Client: The target is a nuclear transport factor 2 family protein from Pseudonocardiaceae: MQTSTEVAVEYLRRFASRDFAGALALTADDATYRSADGAEHGKEATAQLYGMLATLFTDLRVDVLGTTAEGARVAVEAVVEGSLTNGGHYRNSVHYLFVVDGGRITSTREYCDTKPAEAFFQAAQG

The starting binder is: SEEEDEELIEKLKELAKTNPIAKLFYDFYKKAGRKATIKFMKEFSDDPDDPEKAAKKFVRQALLMI

Folding the sequences together gives this model.
């Protein structure tokens, strides 16, 4: 039996391995995913966005610095790094809030500085 | 229509030759296939007839999902 914290950390471990289908398998069918800019997506849209991430990164690492949990809510502090296919490098400190119900993630919210993603996007535009 | 979808992919392919963001989206197409790519163009773009806008929104949004 996995705790809510173990489910959340396993999600991130699968995500870092670029096993996006495996990560999403830990989520409920109606799970919501909210990115740092406030956009919110369902599971199917998230799977497609992860498909794009698979083309953007040659490697991806998530270093979990700590977790805090209360009831169904699991907060995870992490550093995310990756090498981009265009030779660039992504690094960011990310706070994730997961809600876990019945052993499945029902909500994922990301809180981080959006400048690293924006910088890559601006550089990629040429 | 299948003809419209094929035209959108060909438009994306041509754009990818000179536009780095379109190239990233075209690389997605090569891995994910026509169906997934067309679905994204139509669902994520504010202008589904403009592959460059679709590519920009898709790539930008994907980078915010890390």
């Amino acid at each position: 039996m996995q705790t809510s914290t173990e489910v959340a950390v396993e999600y991130l471990r699968r995500f870092a391995s670029r096993d996006f289908a495996g990560a999403l398998a830990l989520t409920a069918d109606d799970a919501t995913y909210r990115s740092a800019d406030g956009a919110e997506h369902g599971k199917e849209a998230t799977a497609q966005l992860y498909g794009m991430l698979a083309t953007l990164f040659t490697d991806l690492r998530v270093d979990v610095l700590g977790t805090t949990a209360e009831g169904a809510r699991v907060a995870v502090e992490a550093v995310v790094e990756g090498s981009l296919t265009n030779g660039g490098h992504y690094r960011n400190s990310v706070h994730y809030l997961f809600v876990v119900d019945g052993g499945r993630i029902t909500s994922t919210r990301e809180y981080c500085d959006t400048k690293p993603a924006e910088a890559f996007f601006q550089a990629a535009q040429g | 229509s299948e003809e419209e979808d094929e035209e959108l992919i060909e438009k994306l392919k041509e754009l990818a030759k000179t536009n780095p963001i379109a190239k990233l989206f075209y690389d997605f197409y090569k891995k994910a296939g026509r169906k997934a790519t067309i679905k994204f163009m139509k669902e994520f773009s504010d202008d589904p007839d403009d592959p460059e806008k679709a590519a920009k929104k898709f790539v930008r949004q994907a980078l915010l999902m890390i």

Where do they meet?

Consultant: The binder's second, third and fourth helices cover a largely hydrophobic site that includes the target's Leu49, Met52, Leu56, Phe120 and Phe121. Its last residue, Ile66, reaches the target's Phe57, Val80 and Tyr90. All structures and binding outcomes here come from computer prediction, not measurement.

Client: What happens with Lys56 to Glu and Ile66 to Val in the binder?

Consultant: Predicted binding is about the same, so the start remains the running best. In the fourth helix, Glu56 keeps the target's Phe121 contact but loses the hydrogen bond to Gln125. The shorter Val66 lets go of the target's Phe15 while retaining its other partners.

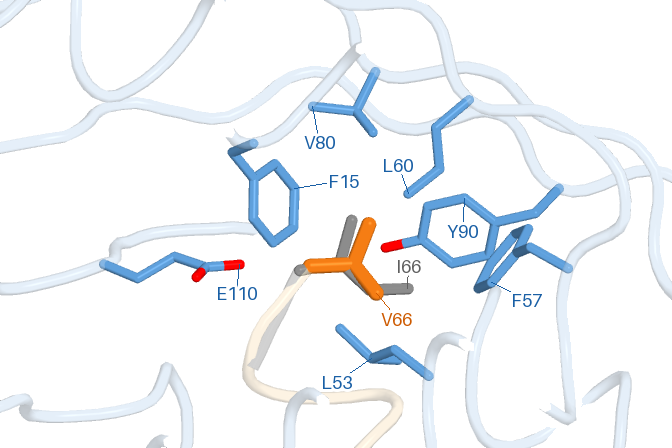
Ile66 to Val near the target's Phe15, Phe57 and Tyr90, with the old side chain gray, the new orange and target residues blue. Here and below, any dashes link polar atoms that lie close in one sampled model; a bond that most other predictions lack is treated as absent in the text.

Client: And Val59 to Leu, in the fourth helix?

Consultant: That is expected to be a weaker binder, and is dropped. Valine touches the target's Met52 and Leu56, whereas leucine trades Met52 for Phe121. The compact side chain probably fits this spot better.

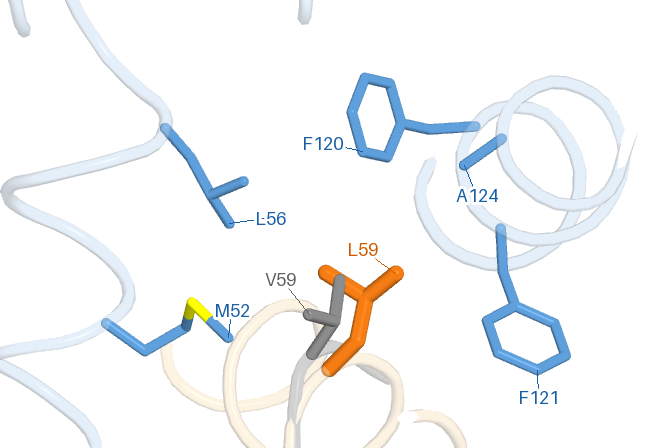
Val59 to Leu beside the target's Met52, Leu56 and Phe121.

Client: What about Lys39 to His with Val59 to Trp?

Consultant: We expect a much weaker binder and discard it. The model cannot place it reliably. Histidine is a poor substitute in the third helix's salt bridge to the target's Glu44, and tryptophan may crowd Met52 and Leu56, but either change could be responsible.

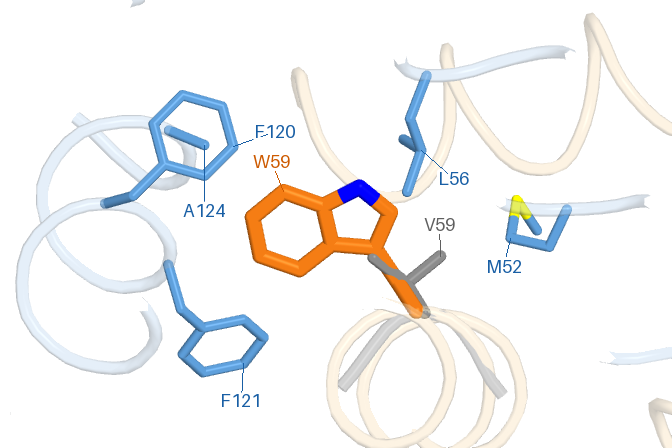
Val59 to Trp among the target's Met52, Leu56 and Phe121.

Client: How do Pro20 to Glu and Leu24 to Phe fare, in the second helix?

Consultant: This variant is expected to be a stronger binder and becomes the running best. Proline only grazes the target, while Glu20 hydrogen-bonds to its Asn86. Phe24 keeps leucine's contact with the target's Leu56 and adds Asn86 and Phe120. Both plausibly help by extending the interface.

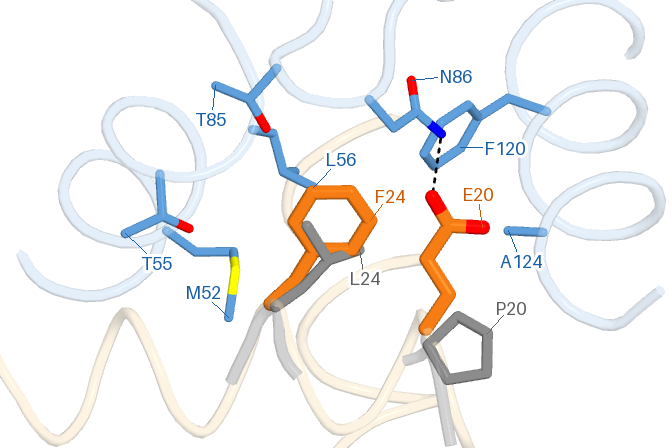
Leu24 to Phe and Pro20 to Glu near the target's Leu56, Asn86 and Phe120.

Client: Next, Phe28 to Tyr and Leu64 to Phe?

Consultant: The prediction is essentially unchanged, so neither is kept. Tyr28, in the second helix, still lies against the target's Gly51 and Met52. Phe64, in the fourth, retains the target's Asp37, Thr114 and Ala117. Both positions seem to accept these rings.

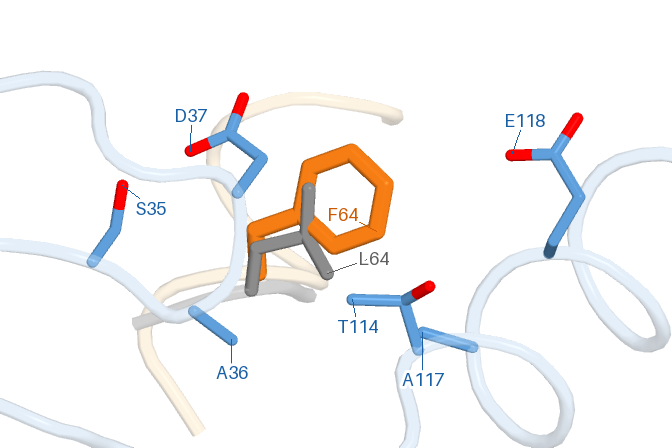
Leu64 to Phe beside the target's Asp37, Thr114 and Ala117.

Client: Suppose we combine Ile21 to Val, Phe44 to Tyr and Ile66 to Lys?

Consultant: A far weaker binder is expected, and the running best stands. No dependable pose emerges. Lys66 would bring a charge into the target's hydrophobic pocket around Phe57 and Val80, making it the main suspect. However, the changes at 21, facing the target's Phe121, and 44, facing Leu49, may contribute.

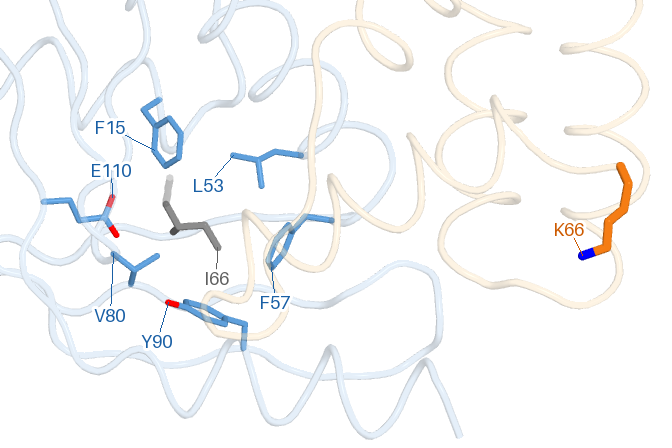
Ile66 to Lys, overlaid on the earlier design's pose, near the target's Phe57, Val80 and Tyr90.

Client: What of Phe28 to Met with Leu64 to Val?

Consultant: The pair is expected to bind much more weakly and is set aside. Met28 shifts from the target's Gly51 to Gln48, and the shorter Val64 no longer reaches Ala117. Either loss could matter.

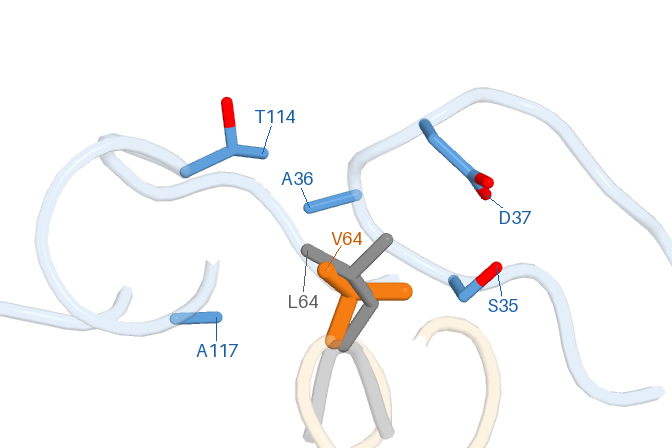
Leu64 to Val near the target's Asp37, Thr114 and Ala117.

Client: And Phe28 to Ile, Phe40 to Tyr and Leu63 to Ile?

Consultant: This is expected to be a much weaker binder, so none carries forward. Ile28 leaves the target's Gly51 and Met52 for Gln48. In the fourth helix, Ile63 gives up the target's Phe57 and gains Ala117 and Phe121. Tyr40, in the third, adds a hydrogen bond to the target's Glu44, apparently too little to compensate.

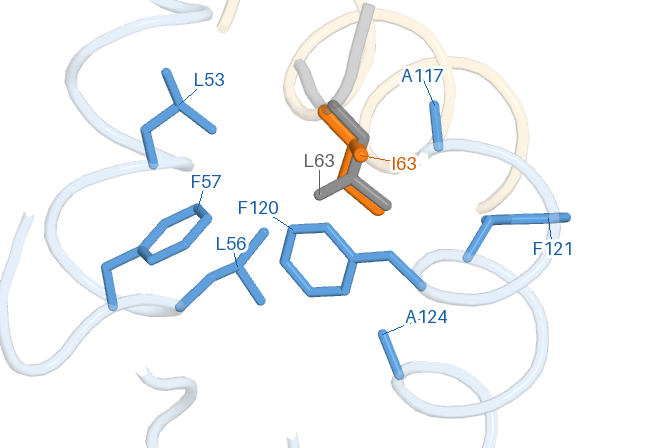
Leu63 to Ile among the target's Leu56, Phe57, Phe120 and Phe121.

Client: How about Phe28 to Ile, Phe58 to Trp and Met65 to Leu?

Consultant: Predicted binding falls sharply, and we keep the running best. Ile28 again loses the target's Gly51. In the fourth helix, Trp58 holds the target's Met52 but leaves Gln48 and Leu49, perhaps through excess bulk. Leu65 adds the target's Leu49 and Tyr50, though its own effect cannot be separated.

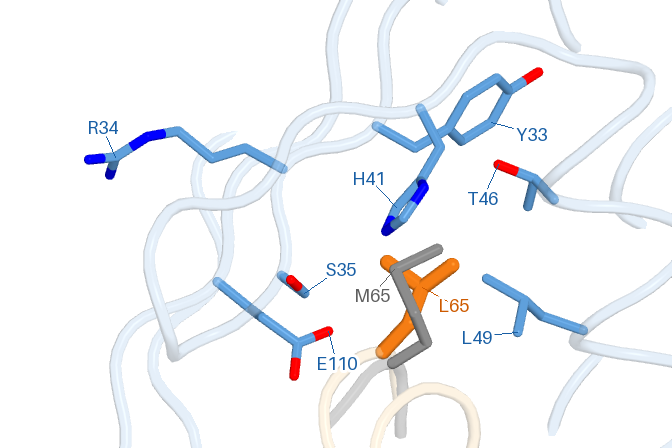
Met65 to Leu near the target's Tyr33, His41 and Leu49.

Client: What do Phe44 to Asp, Arg60 to Lys and Leu63 to Glu do?

Consultant: They give what is expected to be a far weaker binder, and are rejected. Its placement is too uncertain to read contacts. Asp44 and Glu63 would put charges against the target's Leu49 and Phe120, respectively, which is probably costly. Lys60 might also alter the fourth helix's salt bridge to the target's Glu118.

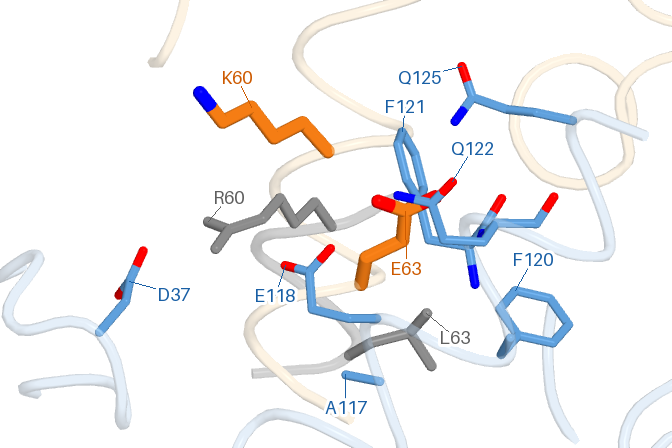
Leu63 to Glu and Arg60 to Lys, overlaid on the earlier design's pose, near the target's Glu118, Phe120 and Phe121.

Client: And Phe40 to Val alone?

Consultant: A stronger binder is expected, making this the running best. Both side chains touch the target's Gln48. Elsewhere, the binder's Met65 gains the target's Tyr50 but loses Ser35, and other contacts also disappear, so the contacts don't explain the gain.

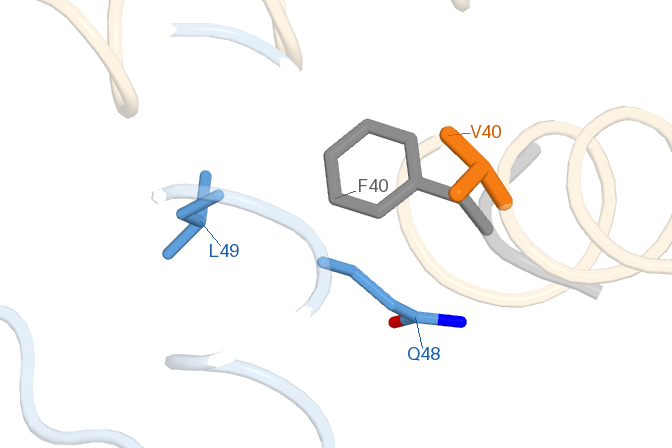
Phe40 to Val beside the target's Gln48 and Leu49.

Client: What about Glu43 to Lys, Phe44 to Tyr and Ile66 to Val?

Consultant: The variant is expected to be a stronger binder, and all three join the running best. In the third helix, position 43 stays peripheral, and Tyr44 only brushes the target's Leu49, which phenylalanine contacts more fully. Val66 gains the target's Leu53 but loses Val80 and a backbone hydrogen bond to Tyr96. Lysine might suit the target's nearby Glu44, but no contact shows that, and the cause stays unclear.

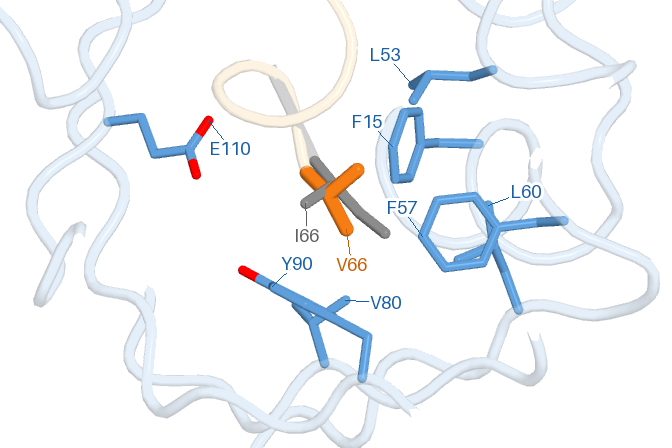
Ile66 to Val near the target's Leu53, Phe57 and Tyr90.

Client: Then Ile21 to Val, Phe24 to Tyr and Phe58 to Ile?

Consultant: We expect a weaker binder and keep none of them. Val21 retains isoleucine's partners. Tyr24 exchanges the target's Asn86 contact for a backbone hydrogen bond to Thr55. Ile58 loses the target's Gln48 and Leu49, suggesting it covers less of that helix than a ring does.

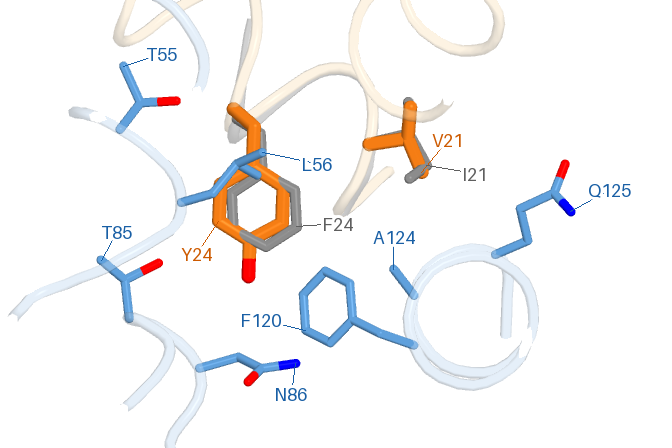
Phe24 to Tyr and Ile21 to Val near the target's Thr55, Asn86 and Ala124.

Client: How does Tyr44 to Phe with Lys56 to Ile compare?

Consultant: It is expected to be a weaker binder, leaving the running best in place. Phe44 settles against the target's His41 and Leu49, and Ile56 keeps Phe121. The binder's Met65 loses the target's Tyr33, including a backbone hydrogen bond, which may outweigh the added packing.

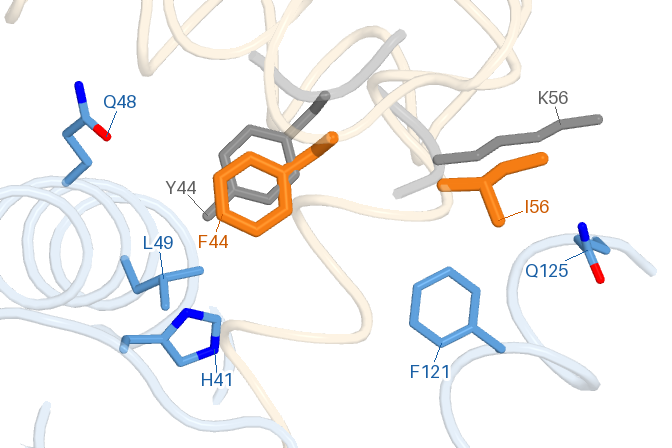
Tyr44 to Phe and Lys56 to Ile near the target's His41, Leu49 and Phe121.

Client: And Ile21 to Val, Phe58 to Tyr and Val66 to Ile?

Consultant: Here a much weaker binder is expected, so these are dropped. Val21 keeps its partners, Tyr58 adds a hydrogen bond to the backbone of the target's Gln48, and Ile66 regains Val80 and Tyr96. The binder's Val40 loses the target's Gln48, but the contacts hardly account for so large a decline.

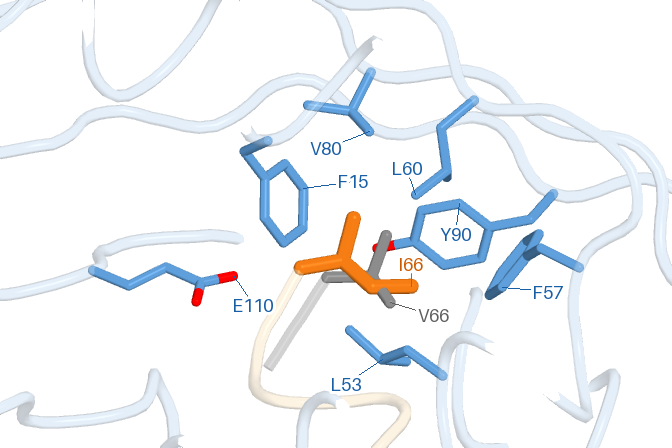
Val66 to Ile among the target's Phe57, Val80 and Tyr90.

Client: What does Phe28 to Val do alone?

Consultant: It is expected to be a far weaker binder and is not kept. Valine keeps the target's Met52 but trades Gly51 for Thr55, and the binder's Glu20 loses its hydrogen bond to the target's Asn86. Glycine leaves a flat patch that a ring can cover. That may explain why the tyrosine variant holds level while those with methionine, isoleucine or valine at 28 all decline.

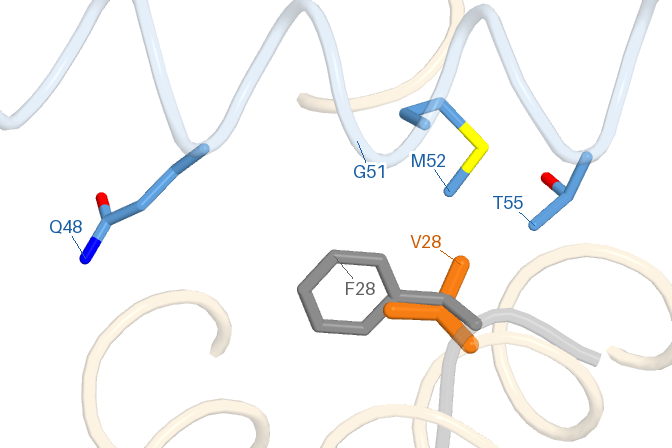
Phe28 to Val near the target's Gly51, Met52 and Thr55.

Client: Which design is best overall?

Consultant: The one carrying Pro20 to Glu, Leu24 to Phe, Phe40 to Val, Glu43 to Lys, Phe44 to Tyr and Ile66 to Val. It is expected to be a much stronger binder than the start, with a confidently modelled interface: SEEEDEELIEKLKELAKTNEIAKFFYDFYKKAGRKATIKVMKKYSDDPDDPEKAAKKFVRQALLMV

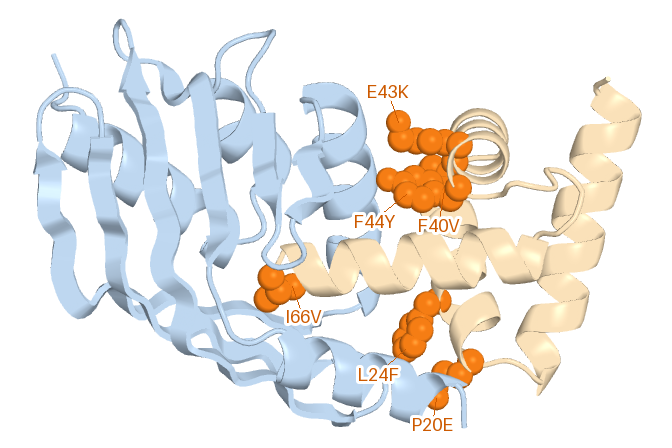
The final complex, with the target pale blue, the binder pale orange and side chains differing from the start as orange spheres.

Client: So what does this target want from a binder?

Consultant: Single changes give the clearest guidance. The predictions favor an aromatic ring at binder position 28 over the target's Gly51, compact valine at 59 against Met52 and Leu56, and valine over phenylalanine at 40.

Combined changes support Glu20 and Phe24 reaching the target's Asn86, Phe58 along Gln48 and Leu49, Leu63 against Phe57 and Phe120, and a small hydrophobic residue at 66 near Tyr90. The best design also retains Ile21 against the target's Phe121, Met65 beside Tyr33, and salt bridges from Lys39 and Arg60 to the target's Glu44 and Glu118.

The predictions argue against losing the ring at 28, enlarging 59 and, less certainly, placing charges at 44, 63 or 66. Extra contacts or hydrogen bonds do not by themselves mean stronger predicted binding.